# A nanobody against a Chryseobacterium DUF6630 protein

The target was a DUF6630 domain-containing protein from Chryseobacterium vrystaatense.

Target sequence: MEKYFRIVNLLIPNQLELDQMKLRLSKINEQPEIYIKDNSRMITKSDDYLWLAMVDLLIDNGYAFEIDWKENCKTAEDCINNLFKKYKIFLELHIDVDEETDPEEFFRIANRELEKLGNYRIYLIDINSDSYVFTVGKLDSVQELQFLDKRISIF

Starting nanobody, numbered sequentially rather than by an antibody scheme: QVQLVESGGGSVQAGGSLRLSCVASGDIRGFNLLGWFRQAPGKEREGVAALSLSTGTTYYADSVKGRFTVSLDNAKNTVYLQMNSLKPEDTALYYCAAIGNEPPPGGRPRAHYYWGQGTQVTVSA

Predicted complex (target, then binder):
């Protein structure tokens, strides 16, 4: 649980939502059946359910988005701009790309633009699926997350 | 392609010190992090200390803060782990690791960990 608390401290700036996240993850760790029984991902006790629970809670609270790997780039851009609003980052992206550009390539292009502007990066929270779970953060925070868990990567 | 070779492991008594070295073959400038992970018998591999190649910021596991120091010699492509005040709980196989965003040629598109073969550290009571 110490690793998960260190991770969510980096992900959630709002103290009330952070406290609620820690309580929910602790409850799921003690009583996994509560999460597994009602989960839309059709998971079992043999899965890494704490990781998936954290992802679901991030998405539910607007701190991450999940899109299909073939999703259109306008949807991906809208998600990023909503993440900027949620994190109170005063940026807005408007990037023109070819119709054939997939979301992963779009995220890389967007990160090259963000690198020119400052310290924010778009990053993946890998759940071993065909979807991308992604969010935004400051470079130092994202690099600490990568140190903490190999399922974190920068586009 | 990058290869990582660790050295400097061994046995020491509690309270002792060791210095691990990891030489990287190839160009490390494409990586985000370079550092050290460890795995004790029956446990998952965990991060010990790492250094950001872009910012120079260092990261440490809470259990080693104040005792371990990670550093980089760019001229030698060598990352060091200075381990002081060693405890029996520090006994593990220590791996040098590099974390990159770009896959190796022919690899998958997601971020990749490059691992050394590991060096054993044993701390006796």
């Amino acid at each position: 649980m110490e690793k998960y608390f260190r991770i969510v401290n980096l992900l959630i700036p709002n103290q009330l939502e952070l406290d609620q996240m820690k309580l929910r993850l602790s409850k799921i760790n003690e009583q996994p059946e509560i999460y597994i029984k009602d989960n839309s991902r059709m998971i079992t006790k043999s899965d890494d359910y704490l990781w998936l629970a954290m992802v679901d809670l991030l998405i539910d609270n607007g701190y991450a988005f999940e899109i299909d790997w073939k999703e259109n780039c306008k949807t991906a851009e809208d998600c990023i701009n909503n993440l900027f609003k949620k994190y109170k980052i005063f940026l807005e992206l408007h990037i023109d790309v070819d119709e054939e550009t997939d979301p992963e390539e779009f995220f890389r292009i967007a990160n090259r633009e963000l690198e020119k502007l400052g310290n924010y990066r778009i990053y993946l929270i890998d759940i071993n699926s065909d979807s991308y779970v992604f969010t935004v953060g400051k470079l130092d925070s994202v690099q600490e997350l990568q140190f903490l868990d190999k399922r974190i990567s920068i586009f | 392609q990058v290869q990582l070779v660790e050295s400097g492991g061994g046995s020491v008594q509690a309270g002792g010190s060791l210095r691990l070295s990891c030489v990287a073959s190839g160009d490390i400038r494409g990586f985000n992090l370079l550092g050290w992970f460890r795995q004790a018998p029956g446990k998952e591999r965990e991060g010990v200390a790492a250094l950001s190649l872009s910012t120079g910021t260092t990261y440490y596991a809470d259990s080693v803060k104040g005792r371990f120091t990670v550093s980089l010699d760019n001229a030698k492509n060598t990352v060091y782990l200075q381990m002081n005040s060693l405890k029996p709980e520090d006994t593990a196989l220590y791996y040098c690791a590099a974390i990159g965003n770009e896959p190796p040629p022919g690899g998958r598109p997601r971020a990749h960990y490059y691992w050394g073969q590991g060096t054993q550290v044993t701390v006796s009571a």

Nothing was measured in a laboratory; every structure and outcome was a computed prediction.

## CDR2 and the target helix around Gln143

Tyr59Glu sent predicted affinity sharply down from the starting design, the first template. The tyrosine had hydrogen-bonded to target Gln143 and the Asp140 backbone while lying against Gln143, Glu144 and Phe147. The mutant could not be placed reliably, plausibly because glutamate removed the ring and brought negative charge to an acidic patch.

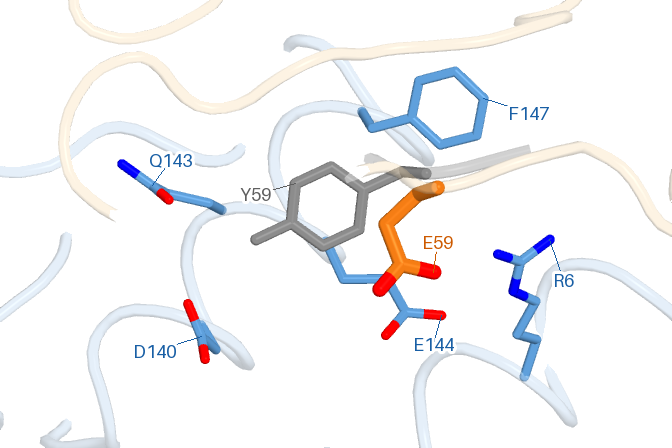
Tyr59Glu overlaid on the template pose near target Asp140, Gln143, Glu144 and Phe147, with the old side chain gray, the new one orange and target residues blue. Only one of the repeated predictions is pictured each time, with dashes for its possible hydrogen bonds; the discussion ignores those that don't recur across predictions.

With Leu33Val+Ser52Asn+Tyr59Lys+Tyr113Asp, the complex was predicted to be much looser than the template's. All four original residues had touched the target: Leu33 at Gln143, Gln146 and Phe147, Ser52 at Gln143, Tyr59 as before, and Tyr113 at Gln146 and Lys150. No dependable pose emerged, and no single change could be blamed.

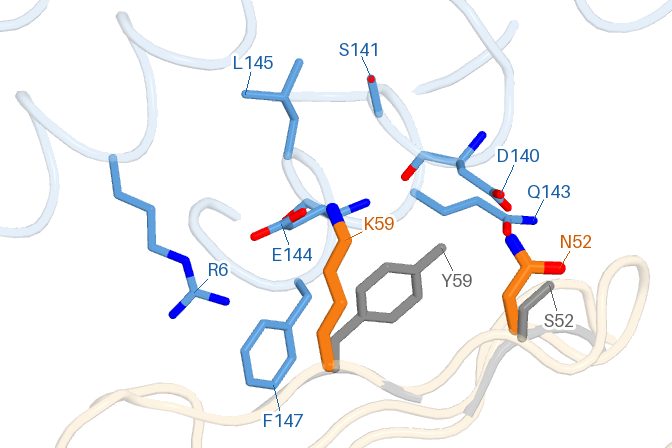
Tyr59Lys and Ser52Asn overlaid on the template pose near target Asp140, Gln143, Glu144 and Phe147.

In the Thr57Ser mutant, the modelled bond with the target was stronger, and this became the template. Serine shed a methyl group but kept the hydroxyl and its hydrogen bond to target Asp140. Binder Tyr59 lost its bond to Gln143, so the contacts did not explain the gain.

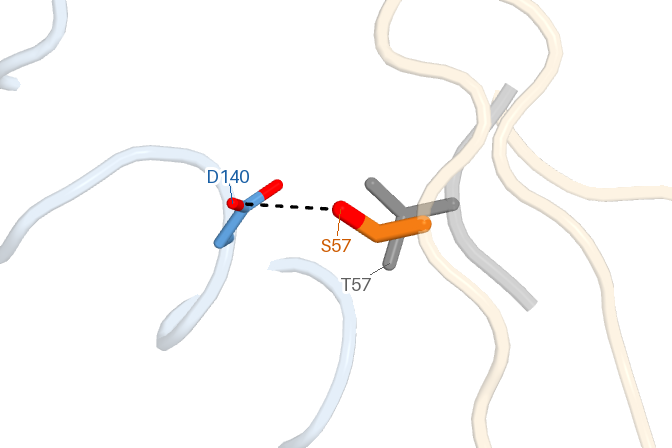
Thr57Ser beside target Asp140.

## CDR3 and the target strands

Ala111Leu fell far short of the template in predicted binding. Where alanine had only grazed the target, leucine pressed against Gln146 and Lys150 and made a backbone hydrogen bond to Ser153. Other contacts appeared, but binder Leu33 lost target Gln143 and binder Pro109 lost target Glu104. In this template, the added bulk may have shifted neighboring contacts unfavorably.

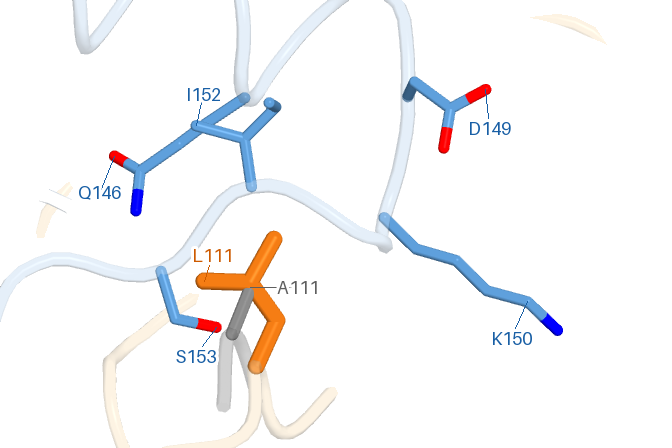
Ala111Leu among target Gln146, Lys150, Ile152 and Ser153.

Arg108Lys brought a predicted improvement and was carried forward. Lysine kept the arginine's salt bridge to target Asp126, its hydrogen bonds to the Ser129 and Ser131 backbones and its contact with Tyr132, while adding Leu124. Binder Asn101, Pro109 and Ala111 also gained contacts, suggesting that a slimmer cation let CDR3 settle more closely.

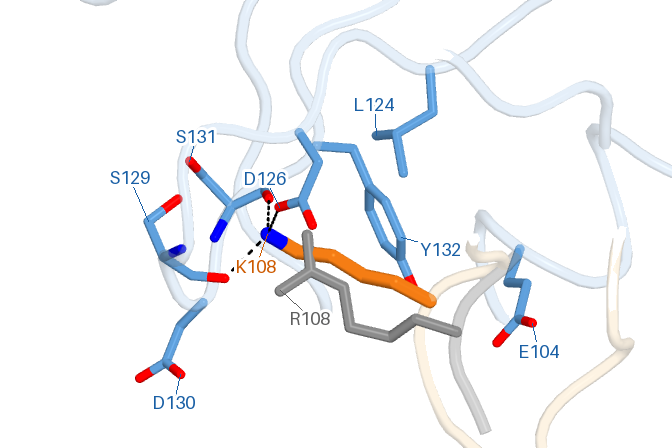
Arg108Lys among target Leu124, Asp126, Ser129, Ser131 and Tyr132.

Tyr113Arg was predicted to preserve affinity, and the template stayed as it was. Arginine still lay along target Lys150 and added hydrogen bonds to the Gln146 and Phe147 backbones, perhaps offset by binder Ser54 losing its bond to Gln143.

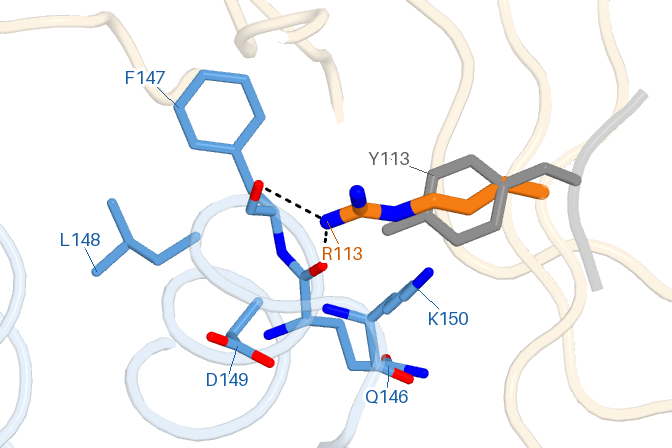
Tyr113Arg beside target Gln146, Phe147 and Lys150.

## The loops around target Gln146 and Phe147

For Asn32Tyr+Ala50Met+Ser57Arg+Arg110Met, computed affinity went steeply down. Each new residue found a partner on the target: Tyr32 met Gln146 and Ile154, Met50 met Phe147, Arg57 formed a salt bridge with Asp140, and Met110 reached Leu124 and Ser153. However, binder Leu33 left Phe147, and Thr55 and Tyr59 each lost a hydrogen bond to Asp140. The new contacts apparently cost more valuable ones.

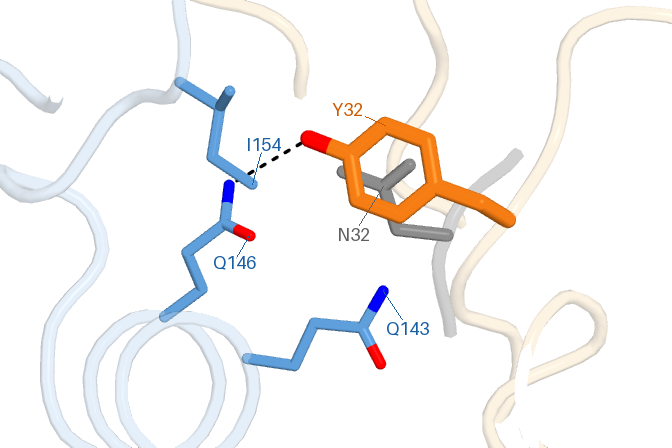
Asn32Tyr near target Gln143, Gln146 and Ile154.

The complex bearing Ser52Val+Ser54Arg+Asn101Ser+Pro103Leu was likely far looser than the template's, by prediction. Both serines had hydrogen-bonded to target Gln143, and Asn101 to Gln146 and the Ile154 backbone, while Pro103 had only brushed the target. Disturbing so much polar contact at once might explain why the mutant's placement was uncertain.

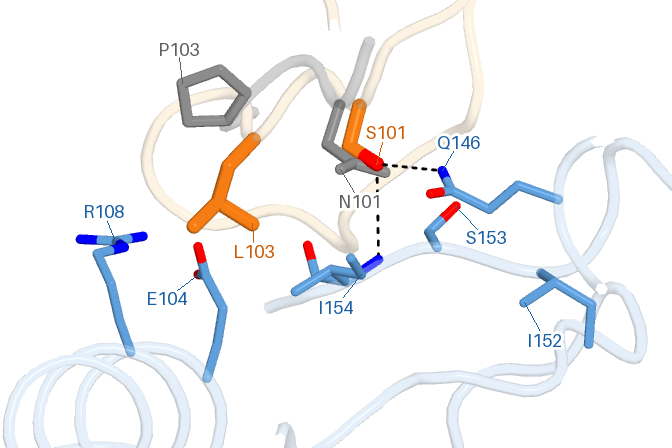
Asn101Ser and Pro103Leu near target Arg108, Gln146, Ser153 and Ile154.

In the Leu33Ala+Pro103Asp+Lys108Tyr+Ala111Gln mutant, predicted binding was much weaker, with no trustworthy pose. The set shortened the leucine that had covered target Phe147 and removed the cation paired with Asp126. Either loss could have mattered, though neither was isolated.

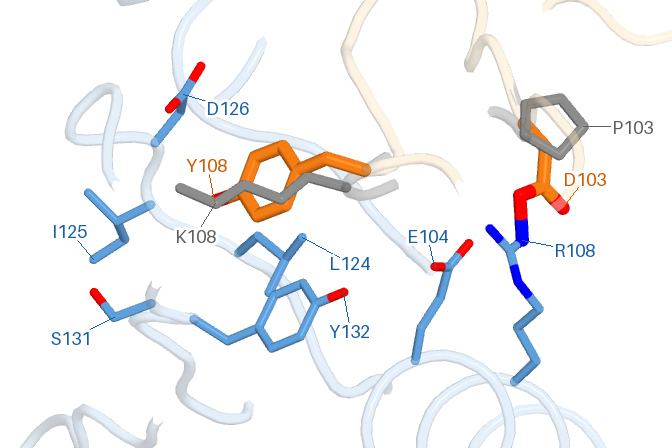
Lys108Tyr and Pro103Asp near target Glu104, Arg108, Asp126 and Tyr132.

Ala50Ile badly underperformed the template in predicted affinity. The alanine's methyl group had rested against target Phe147, and with isoleucine the binder found no convincing position. A larger side chain probably crowded that ring, a reading consistent with the earlier mutant containing Met50.

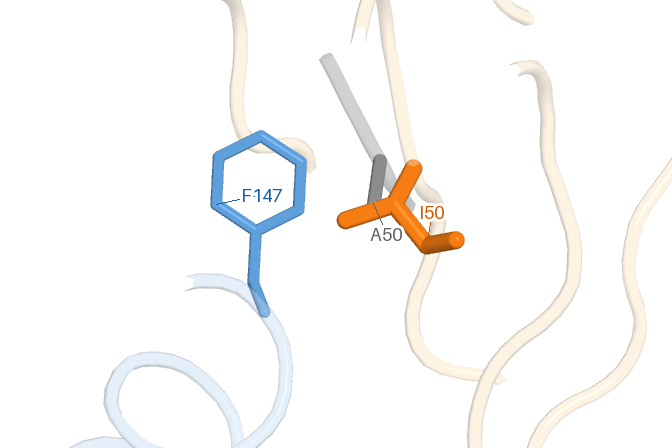
Ala50Ile beside target Phe147.

## CDR3 and CDR2 across the binding site

Pro109Ile showed no real departure from the template in predicted affinity and was not kept. Proline had touched target Glu104, Leu124, Ser153 and Phe155. Isoleucine retained Glu104 and Phe155 and added a backbone hydrogen bond to Glu104, while binder Arg110 reached Asp126 and Asn128, perhaps making up the difference.

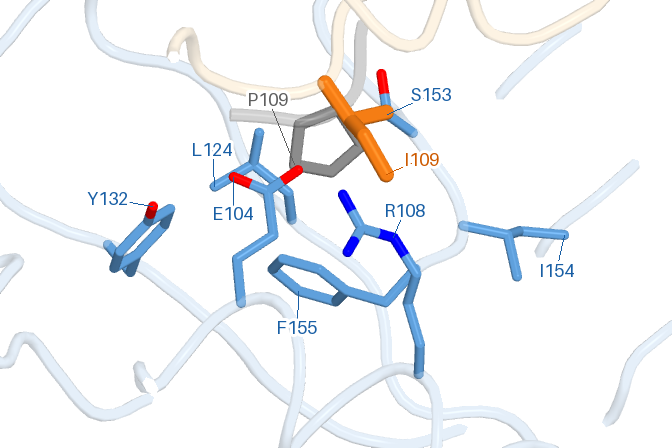
Pro109Ile among target Glu104, Leu124, Ser153 and Phe155.

Ser54Tyr+Tyr59Phe+Asn101Lys+Gly107Thr was predicted to lower affinity. Tyr54 traded a hydrogen bond to target Gln143 for contact with Leu139. Phe59 kept the ring contacts but, lacking a hydroxyl, lost the bonds to Asp140. Lys101 only skimmed Ile154, and Thr107 made no lasting contact. Binder Arg110 took over the Asp126 salt bridge from Lys108. The lost hydrogen bonds, taken together, offered a plausible cause.

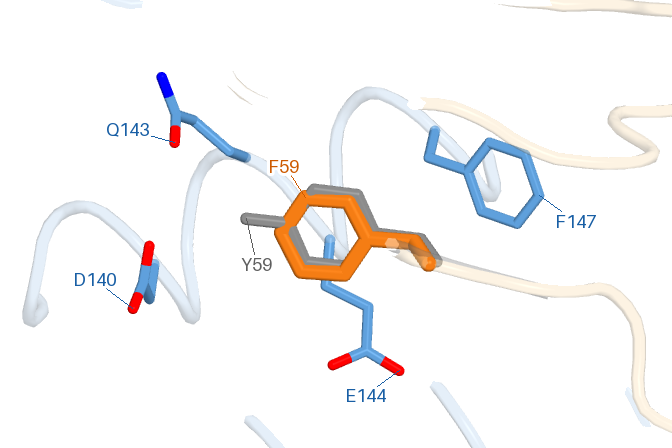
Tyr59Phe beside target Asp140, Gln143, Glu144 and Phe147.

Arg110Glu took predicted affinity down. Neither side chain did more than graze the target, yet binder Tyr59 lost a hydrogen bond to Asp140, Asn101 lost one to Gln146, and Lys108 left Leu124. The effect seemed indirect, possibly because the charge reversal unsettled a loop lying near target Asp126.

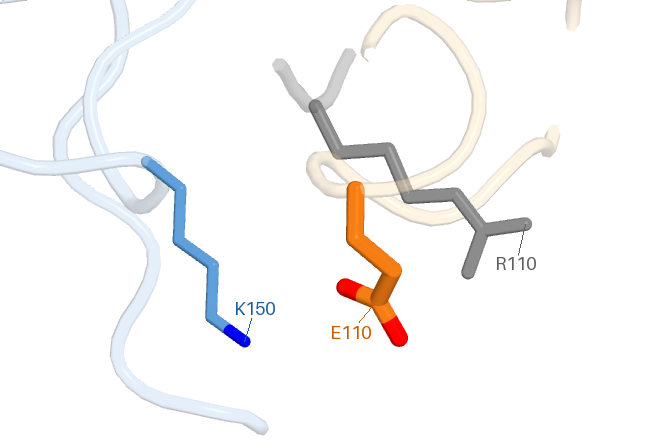
Arg110Glu near target Lys150, with the template binder overlaid on the mutant's pose.

With Gly100Arg+Asn101Asp+Arg110Lys+Ala111Leu, the modelled complex was tighter, and all four changes entered the template. Arg100 and Lys110 had little or no target contact, and Asp101 kept the hydrogen bonds to Gln146 and the Ile154 backbone. Leu111 nestled against Gln146, Lys150 and Ile152. Binder Phe37 also reached target Phe147, and binder Lys65 no longer lay near the like-charged Arg6, though Ser54 lost its bond to Gln143. No one change could take the credit, but since Ala111Leu had fared badly alone, its effect apparently depended on its surroundings.

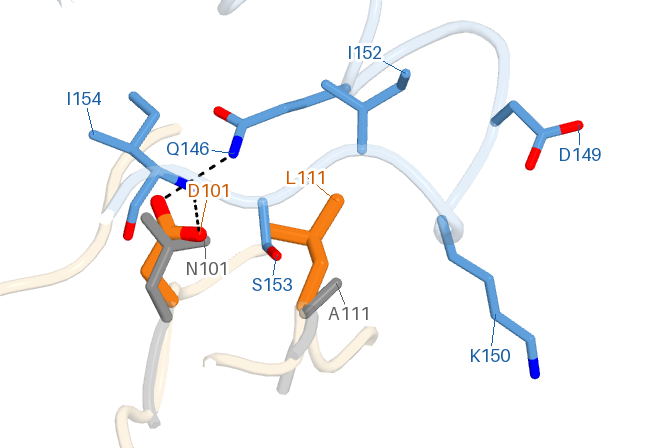
Asn101Asp and Ala111Leu near target Gln146, Lys150, Ile152 and Ile154.

## CDR1, CDR2 and the flanks of CDR3

In the Leu33Ile+Ser54Tyr+Gly106Tyr+Pro109Ile mutant, the predicted bond with the target was far weaker, and the pose was unresolved. Leu33 had lain against target Gln143 and Phe147, and Pro109 against Leu124 and Ser153 through Phe155. Ser54 and Gly106 had made only glancing contact. Pro109Ile had been tolerated in an earlier template, so reshaping Leu33 or adding two bulky rings was suspect, though unproven.

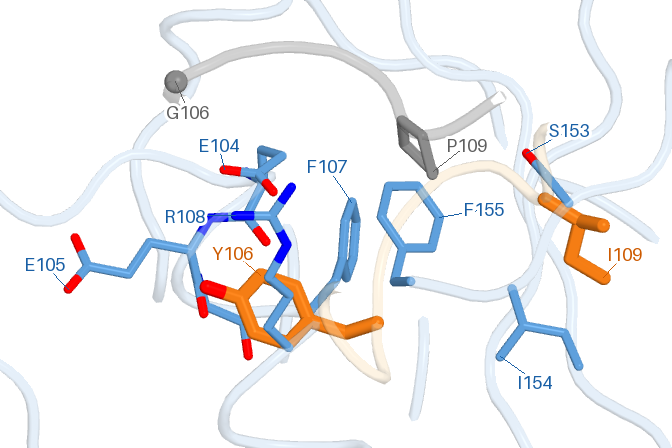
Pro109Ile and Gly106Tyr overlaid on the template pose near target Glu104, Ser153, Ile154 and Phe155.

Tyr113Arg, tried on the current template, trailed it by a wide margin in predicted binding. Arginine kept the contact with target Lys150 and bonded to the Gln146 and Asp149 backbones. Binder Ser54 regained Gln143, but Tyr59 lost a bond to Asp140, Lys108 lost its salt bridge and Leu111 left Ile152. A change that had been neutral before may have been harder to fit into the remodelled CDR3.

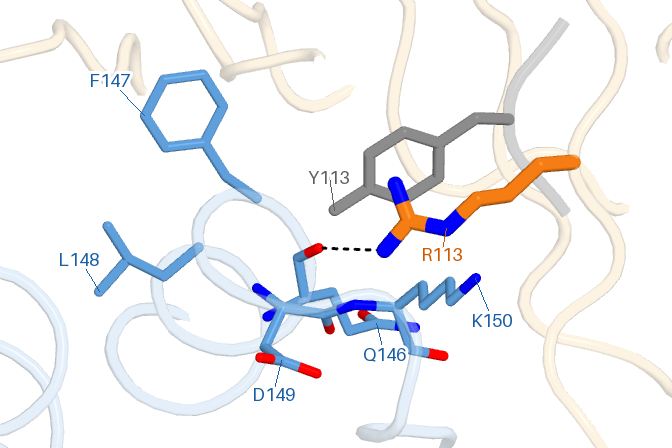
Tyr113Arg near target Gln146, Asp149 and Lys150.

Arg29Ser left predicted affinity essentially unchanged and was not adopted. Neither side chain at this CDR1 position held any steady contact with the target, which probably explained the indifference.

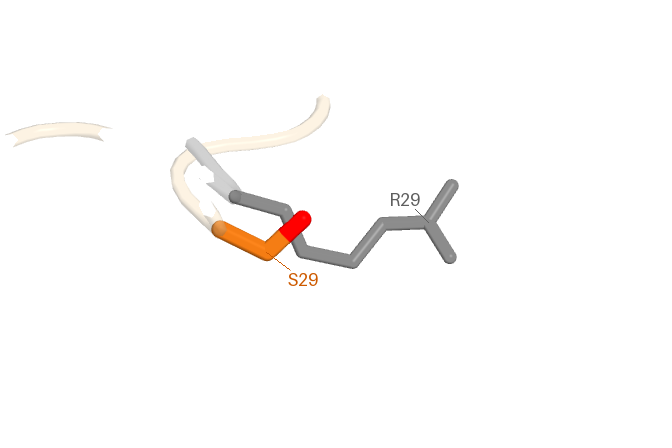
Arg29Ser, with no target residue close enough to draw.

Thr55Arg+Asp101Phe+Leu111Met+Tyr113Met was predicted to lower affinity greatly, and no credible complex was obtained. Thr55 had hydrogen-bonded to target Asp140, Asp101 to Gln146 and Ile154, and Tyr113 to the Gln146 and Lys150 backbones, next to the contacts of Leu111. Phenylalanine and methionine lack comparable polar groups, which may have contributed.

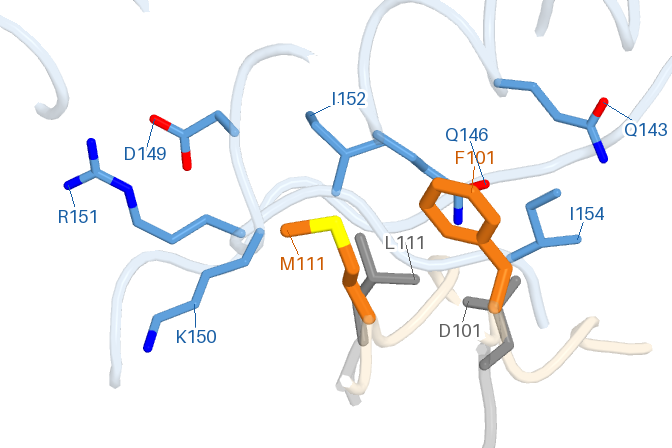
Asp101Phe and Leu111Met overlaid on the template pose near target Gln146, Lys150, Ile152 and Ile154.

## The whole interface

The best design carried Thr57Ser+Gly100Arg+Asn101Asp+Arg108Lys+Arg110Lys+Ala111Leu. It was predicted to bind far better than the starting nanobody, with a confidently modelled interface.

Final sequence: QVQLVESGGGSVQAGGSLRLSCVASGDIRGFNLLGWFRQAPGKEREGVAALSLSTGSTYYADSVKGRFTVSLDNAKNTVYLQMNSLKPEDTALYYCAAIRDEPPPGGKPKLHYYWGQGTQVTVSA

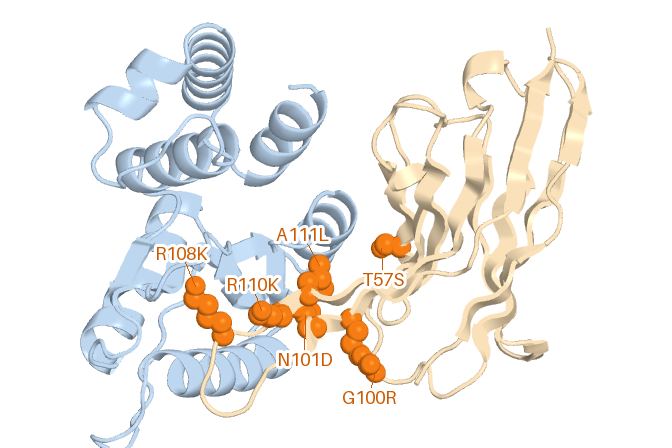
The final complex, with the target pale blue, the binder pale orange and side chains that differ from the start as orange spheres.

Along the target helix from Asp140 to Phe147, the predictions favored a snug hydrophobic cradle edged with hydroxyls. Binder Leu33, Phe37, a small Ala50 and Tyr59 surrounded target Phe147. Ser52 bonded to target Gln143, while Thr55, Ser57 and Tyr59 bonded to Asp140.

In CDR3, they favored lysine at 108 for target Asp126 and the nearby backbone, and a short polar residue at 101 for Gln146 and Ile154. Position 109 accepted proline or, in one template, isoleucine. A positive residue was preferred at 110, and Leu111 was favored only in combination, with tyrosine the safer choice at 113.

The predictions argued against bulk at 50, an acid at 59 or 110, and larger side chains whose new contacts displaced existing hydrogen bonds.